# Side-chain recognition between an antibody Fv and fumarate hydratase

The surface covered by this antibody Fv consisted of two helical stretches and the loop between them, with aliphatic side chains lying among charged ones. It belonged to fumarate hydratase from Enterobacterales, and the sequence used may represent only one domain of that protein.

Target sequence: MTDSQNEDELIKSTYWEACRLTGMVCLSKAGNGEEISREEIKRDLLLLLREQVNKTDEAEPALIFAIEQLMEPPL

Starting Fv: VH: EVQLVQSGAEVKKPGSSVKVSCKASGYDFLLSFTHWVRQAPGQGLEWIGEIFPKFGATNYNQKFKDRATLTVDKSTSTAYMELSSLRSEDTAVYYCARVYADDGISQGFSIWGQGTLVTVSS VL: DIQMTQSPSSVSASVGDRVTITCKASQGVSNEFAWYQQKPGKSPKLLIYAGSNLASGVPSRFSDSGSGTDFTLTISSLQPEDFATYFCQQLYSDPYTFGGGTKVEIK

This is the structural model for those sequences.
């Protein structure tokens, strides 16, 4: 177990958790008959972030990453 | 030391705009909400809105939605509140504040700026 | 909007008195509320959050009881530094509304 291998495993687990959170939002919206779009998924992830930060004063890296992927990059 | 330091007092005419600054230090400004609250003389406190600096994501009190704009400058760890179309009833002390959740339970505003008096008169 | 009805609007008391201040929410706010102290010319100072949690550095003579819609701040033995205005706030639903305040004055 090397530091490089541990970092790679953390990056993969963060990516998988971000996918899980995004998929959970998508499936929840589908189950409720709600609109599914980049903006609507981002909005729900931001609501999750708001609640998380309000409760723990910490922002989960996977949630930050998921929201970042749905933001348009600056030009 | 965790601090919020606000810009100085302002005197404005009706119909103009004001932009109040709030410089943060001692914590992760990008990953914490900055809240804005005002207190008119002889009246209670009113929540104006909040911003999450990393994403510029805002939530506004509906009362202020059409006139208030919350922004940040990430490079200086500074939050801004701009209020447009000022009226005399907008005369108040404007505060920035930070939520504290050390035990993970509550949304108390534990850190406040010193306040910025905005006076709107002809 | 959730209204926070705070009473009394003022109270006149002596050092050593027990002071109670009440706050009623127009609908349930769970434990998502806070109490603040404000002295003239100063920013509000957090006293109590999420039911009965004392903020750092707040003396144990301050306590809170209640949940849902009815909340009571108690100062068990009033000290000279406790003469101030007190506000409640709900943090359950935006806009995060405050009570009207209670001024605690020297009798």
């Amino acid at each position: 177990m090397t530091d490089s291998q541990n970092e790679d495993e953390l990056i993969k687990s963060t990516y998988w958790e971000a996918c899980r959170l995004t998929g959970m939002v998508c499936l929840s919206k589908a189950g409720n008959g709600e609109e599914i779009s980049r903006e609507e998924i981002k909005r729900d992830l931001l609501l999750l972030l708001r609640e998380q930060v309000n409760k723990t004063d910490e922002a989960e890296p996977a949630l930050i990453f998921a929201i970042e992927q749905l933001m348009e990059p600056p030009l | 030391e965790v601090q919020l330091v606000q810009s100085g007092a302002e005197v404005k005419k009706p119909g103009s705009s004001v932009k109040v600054s709030c410089k943060a230090s001692g914590y992760d400004f990008l990953l914490s909400f900055t809240h804005w609250v005002r207190q008119a003389p002889g009246q209670g406190l009113e929540w104006i809105g909040e911003i999450f600096p990393k994403f510029g994501a805002t939530n506004y009190n509906q009362k202020f939605k059409d006139r208030a704009t919350l922004t940040v400058d990430k490079s200086t760890s500074t939050a801004y509140m701009e209020l447009s179309s000022l009226r005399s009833e907008d005369t108040a002390v404007y505060y920035c504040a930070r939520v504290y959740a050390d035990d993970g339970i509550s949304q108390g505003f534990s850190i406040w700026g010193q306040g910025t008096l905005v006076t709107v008169s002809s | 909007d959730i209204q926070m009805t705070q009473s009394p609007s003022s109270v006149s008391a002596s050092v050593g008195d027990r002071v109670t201040i009440t706050c009623k929410a127009s609908q349930g706010v769970s434990n998502e509320f806070a109490w603040y102290q404000q002295k003239p010319g100063k920013s509000p100072k957090l006293l109590i959050y999420a039911g009965s949690n004392l903020a750092s550095g707040v003396p144990s003579r301050f306590s809170d009881s209640g949940s849902g819609t009815d909340f009571t701040l108690t100062i068990s033995s009033l000290q000279p530094e406790d003469f101030a205005t007190y506000f409640c706030q709900q943090l359950y639903s935006d806009p995060y509304t405050f009570g009207g305040g209670t001024k605690v004055e020297i009798k």

All structures were predicted and all effects on binding were estimated from them, so nothing here was measured. Binder residues carry the prefix VH or VL, and numbering is sequential along each chain rather than following an antibody scheme.

In the starting model, target R50 formed salt bridges with VH E50 and VL D94 and a hydrogen bond with VL Y96. VH F33, VH F52 and VH F55 lay against the helices, while VH R98 paired with target D57 in the loop. Each variant was compared with the parent sequence, meaning the best design at that point.

## 1. VL V29I

With VL V29I applied, predicted binding to the target was maintained. Neither valine nor isoleucine at this CDR-L1 position made a lasting contact with the target, so the extra carbon presumably had nothing to add. The parent sequence kept valine.

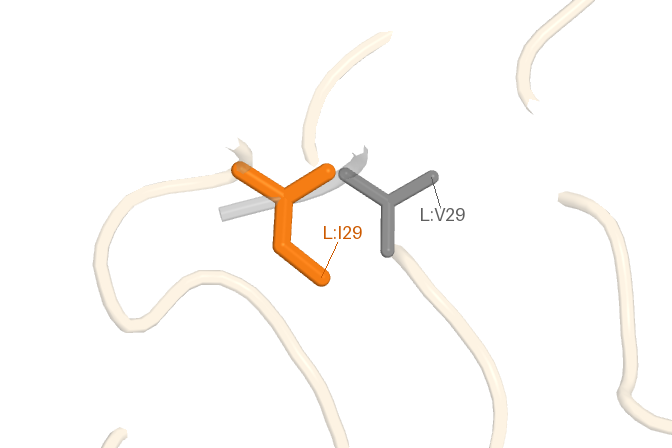
VL V29I, with the old side chain gray and the new one orange; target residues, blue in the close-ups, are too distant to appear here. Each close-up shows one of several predicted models, with close polar atoms joined by dashes; only those that persist from model to model count as bonds in the text.

## 2. VH R98Y

The model estimated that VH R98Y greatly diminished binding. Arginine at this CDR-H3 position had formed a salt bridge with target D57, and the tyrosine variant could not be placed reliably on the target. Loss of the charge pair was a likely cause, perhaps compounded by the rigid ring. Arginine was retained.

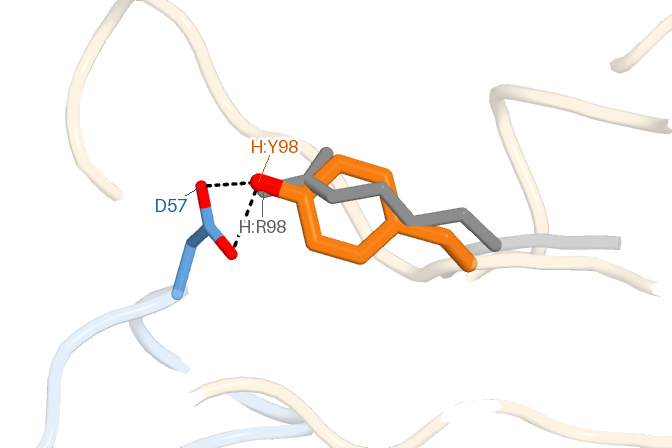
VH R98Y, shown with target D57.

## 3. VH F55D

After VH F55D, the Fv was predicted to bind far more loosely. The CDR-H2 phenylalanine had rested against target L49, I64, I67, E68 and M71, whereas the aspartate variant gave no dependable binding geometry. A short carboxylate would be poorly suited to this largely nonpolar patch, since it is costly to strip of water and could repel target E68. The edit was dropped.

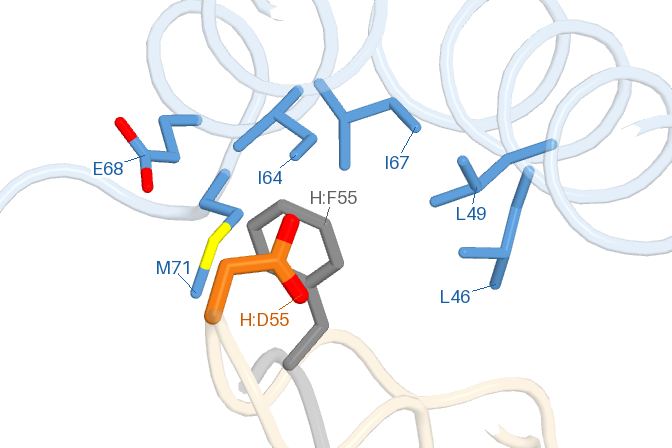
VH F55D, shown with target L46, L49, I64, I67, E68 and M71.

## 4. VH L31Q

Set against the parent sequence, the VH L31Q variant was about equal in computed binding. Leucine in CDR-H1 had touched target I64, and glutamine did the same. That contact apparently did not require a wholly nonpolar side chain. The parent sequence was unchanged.

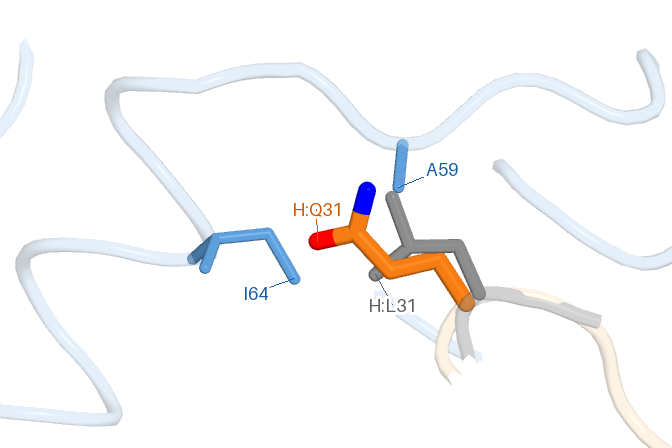
VH L31Q, shown with target A59 and I64.

## 5. VL Y96W

Where VL Y96W was made, predicted affinity climbed. The CDR-L3 tyrosine had hydrogen-bonded to target R50, and tryptophan packed against that residue instead. A broad, electron-rich indole is generally a good partner for arginine, which may explain the preference.

Other contacts shifted as well. VH F33 gained packing against target L46 and L49, and VH N59 gained a hydrogen bond to target R43. Packing was lost between VH L31 and target I64, VH K54 and target E68, and VH F55 and target L49. The benefit may therefore have come partly from a resettling of the whole interface. This variant became the parent sequence.

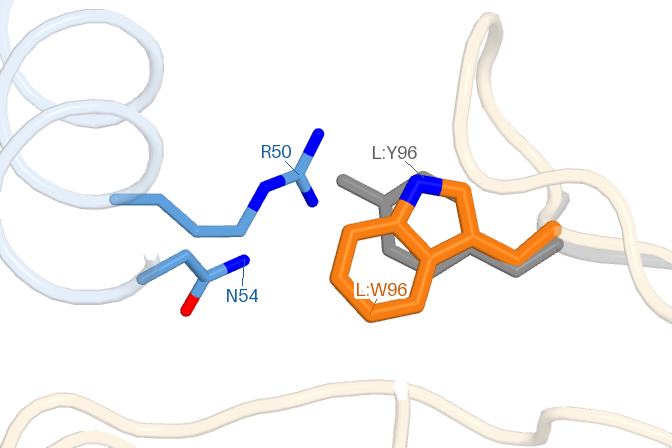
VL Y96W, shown with target R50 and N54, with the old binder laid onto the new pose.

## 6. VH E50A

According to the structural model, VH E50A sharply decreased binding. The CDR-H2 glutamate had both packed against target R50 and formed a salt bridge with it. Alanine has neither the reach nor the charge for that role, and the arrangement of the complex became uncertain. VL D94, the other acidic partner of the arginine, apparently could not compensate. Glutamate stayed.

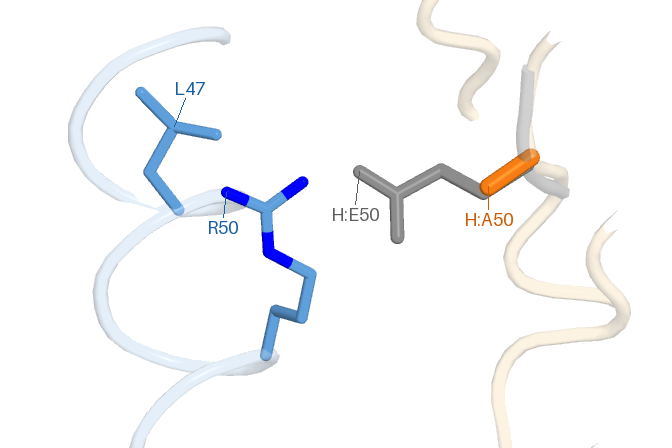
VH E50A, shown with target L47 and R50, with the variant laid onto the earlier design's pose.

## 7. VH A57V

With VH A57V applied, binding was expected to remain much the same. Alanine in CDR-H2 had contacted target L46, and valine reached target M71 as well. A close approach of like charges, VL E32 and target E51, also disappeared. Both changes looked favorable, yet they brought no clear predicted gain, and the edit was not carried forward.

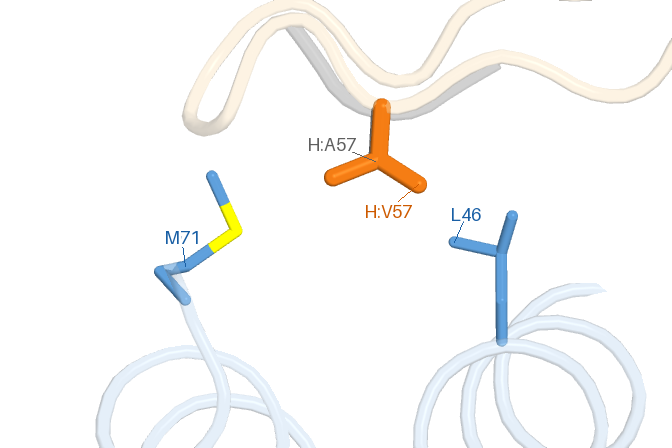
VH A57V, shown with target L46 and M71.

## 8. VH A101R

The model estimated that VH A101R diminished binding. The CDR-H3 alanine had lain against target K55 and shared a main-chain hydrogen bond with target D57. Arginine packed along target N54, K55 and T56 and hydrogen-bonded to the backbone of the first two. However, the bond to target D57 was gone, as was the packing of VH Y100 against that residue. The longer side chain seemed to win its contacts at the expense of a close fit to the loop. Alanine was kept.

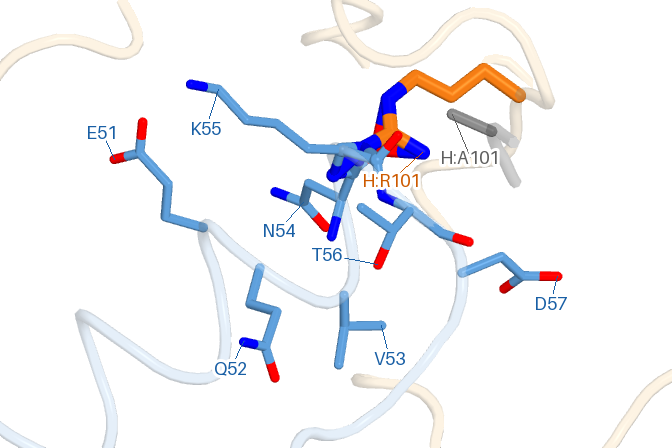
VH A101R, shown with the target segment from E51 to D57.

## 9. VH F55Y

After VH F55Y, the Fv was expected to bind much more loosely. Tyrosine preserved the contacts of phenylalanine with target I64, I67, E68 and M71 and added a hydrogen bond to the backbone of target I64. Elsewhere, VH N59 lost its hydrogen bond to target R43.

These changes did not readily account for so large an effect. The hydroxyl may have been costly to accommodate in a nonpolar patch, which would agree with the result for aspartate. The edit was set aside.

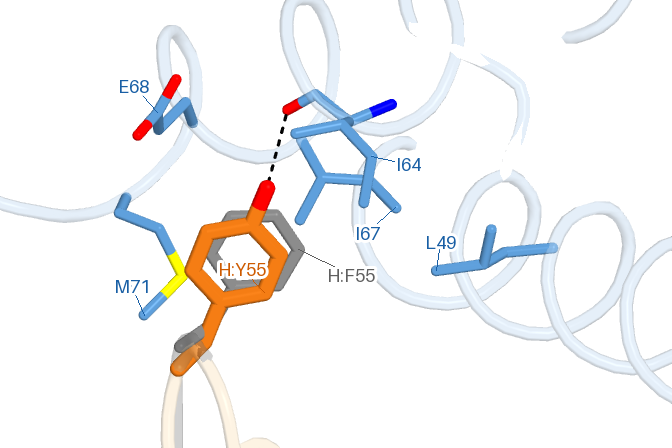
VH F55Y, shown with target L49, I64, I67, E68 and M71.

## 10. VH R98L

Compared with the parent sequence, the VH R98L variant was inferior in predicted binding. Leucine gave up the salt bridge to target D57 and found no persistent contact of its own, while VH Y100 also ceased to pack against that aspartate. Since aromatic and aliphatic replacements both fared worse, the positive charge was probably what mattered. Arginine again remained.

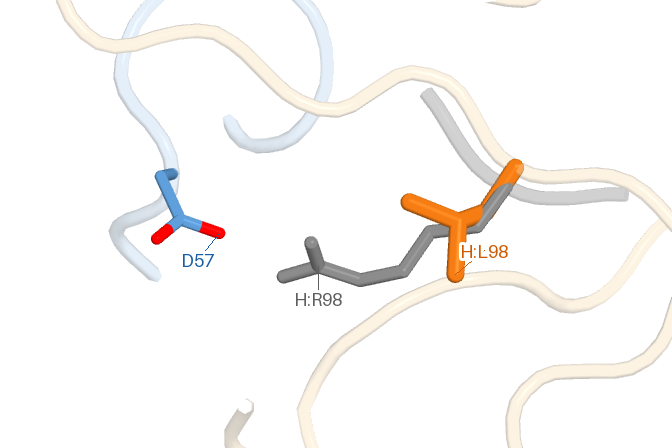
VH R98L, shown with target D57.

## 11. VH G104W

Where VH G104W was made, modelled affinity fell. The CDR-H3 glycine had formed a main-chain hydrogen bond with target K55. Tryptophan kept this bond and added packing against target T56, so the contacts left the decline unexplained. Glycine may have allowed a loop conformation that a bulky residue adopts less easily, and it stayed in the parent sequence.

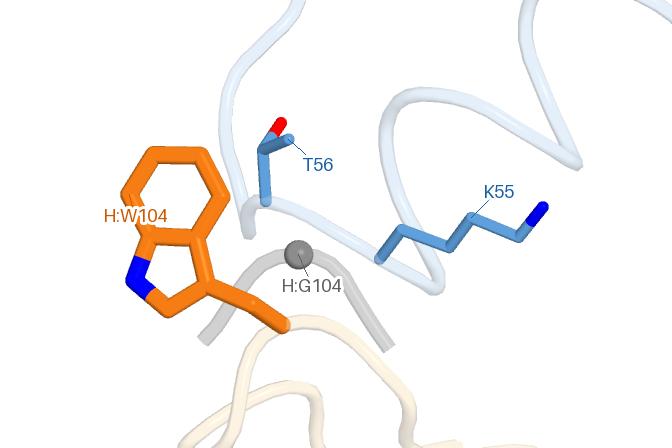
VH G104W, shown with target K55 and T56.

## 12. VH I105W

According to the structural model, VH I105W decreased binding. Isoleucine at this CDR-H3 position had only grazed target N54 and K55, and tryptophan engaged them no further. The contacts offered no explanation, although the large ring may have been awkward for the loop itself. The edit was not kept.

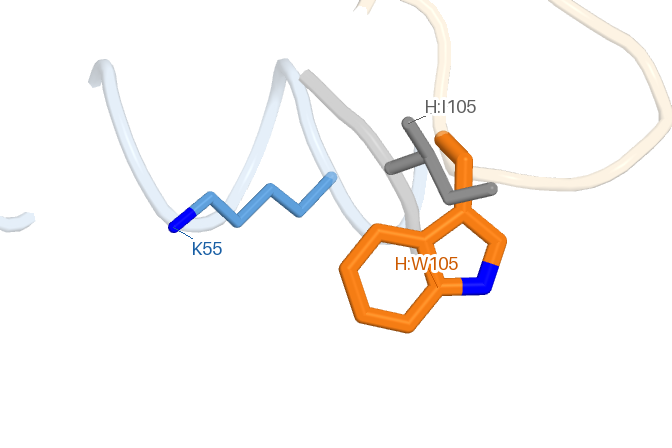
VH I105W, shown with target K55.

## 13. VH Y100E

With VH Y100E applied, predicted binding was enhanced. The CDR-H3 tyrosine had packed against target D57, whereas glutamate made only glancing contact with target N54 and D57. Its neighbor VH A101, however, gained packing against target T56 and D57 and a new hydrogen bond from its backbone to the latter. VL E32 also no longer lay close to target E51.

Removing the ring may have let CDR-H3 settle more closely on the target loop. Relief of charge repulsion was a less persuasive explanation, because it had also accompanied the neutral edit VH A57V. This variant became the parent sequence, with VL Y96W still in place.

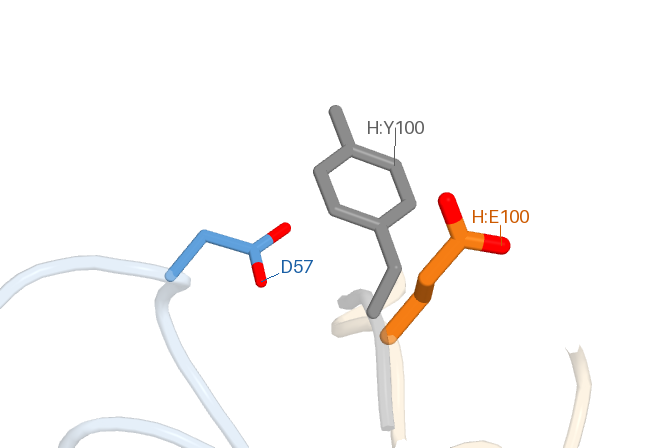
VH Y100E, shown with target D57.

## 14. VH A101W

The model estimated that VH A101W severely diminished binding. Like alanine, tryptophan contacted target K55, T56 and D57, but the backbone hydrogen bond to target D57 was lost, and VL E32 again approached target E51. Arginine here had also cost a hydrogen bond to that aspartate, suggesting that a small side chain let the backbone come within bonding distance. Alanine was retained.

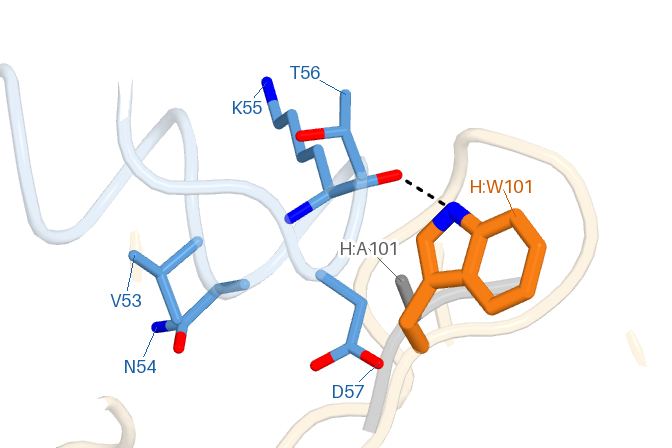
VH A101W, shown with target V53, N54, K55, T56 and D57.

## 15. VH I105V

After VH I105V, the Fv was predicted to bind about as before. Valine, like isoleucine, merely brushed target N54 and K55. This peripheral position appeared to tolerate a smaller branched residue better than it had tolerated tryptophan. The parent sequence did not change.

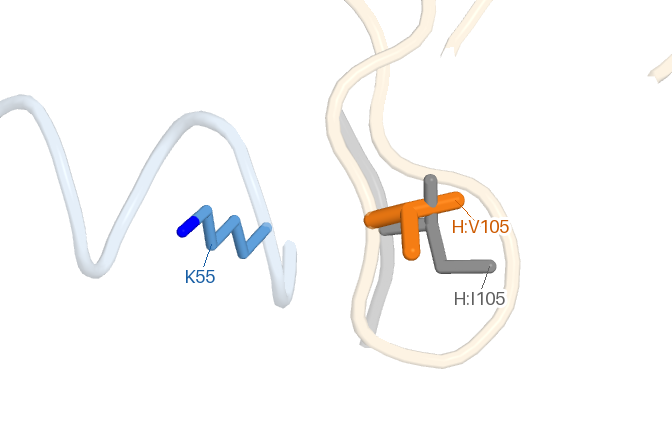
VH I105V, shown with target K55.

## 16. VH F55L

Set against the parent sequence, the VH F55L variant was superior in computed binding. Leucine contacted target I64, I67, E68 and M71 just as phenylalanine had, so the identity of the partners did not explain the gain. A smaller, more flexible hydrocarbon may have fitted the helical surface better while avoiding the polar groups of aspartate and tyrosine. The edit was kept.

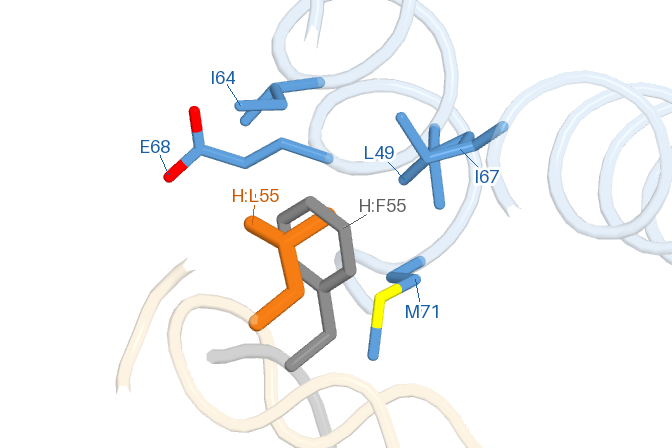
VH F55L, shown with target L49, I64, I67, E68 and M71.

## The resulting Fv

The best design of the series combined VH F55L/Y100E with VL Y96W. Its predicted binding was far better than that of the starting Fv, and its interface was modelled with confidence.

Final Fv: VH: EVQLVQSGAEVKKPGSSVKVSCKASGYDFLLSFTHWVRQAPGQGLEWIGEIFPKLGATNYNQKFKDRATLTVDKSTSTAYMELSSLRSEDTAVYYCARVEADDGISQGFSIWGQGTLVTVSS VL: DIQMTQSPSSVSASVGDRVTITCKASQGVSNEFAWYQQKPGKSPKLLIYAGSNLASGVPSRFSDSGSGTDFTLTISSLQPEDFATYFCQQLYSDPWTFGGGTKVEIK

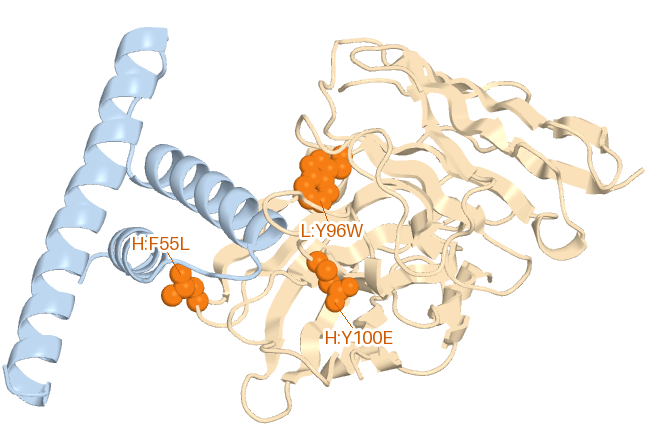
The whole final complex, with the target pale blue, the binder pale orange and the side chains that differ from the start as orange spheres.

## What the target asked of a binder

Around target R50, the predictions favored acidic partners together with a broad aromatic face. VH E50 and VL D94 supplied the salt bridges, although only the former was tested by an edit, and tryptophan was preferred to tyrosine at VL 96.

On the patch formed by target I64, I67, E68 and M71, they favored a nonpolar side chain at VH 55, with leucine ahead of phenylalanine. VH F33 and VH F52, neither of which was varied, extended the packing across the helices.

Along target K55, T56 and D57, they favored a charge pair and a close backbone approach: arginine at VH 98, alanine at VH 101 and glycine at VH 104. Glutamate was preferred to tyrosine at VH 100, possibly through its effect on the neighboring alanine.

The edits tried at VL 29, VH 31 and VH 57 made little predicted difference, as did valine at VH 105. The changes that the predictions disfavored were removal of the charge at VH 50 or VH 98, a polar group at VH 55, and a large side chain at VH 101, VH 104 or VH 105, even where it added contacts.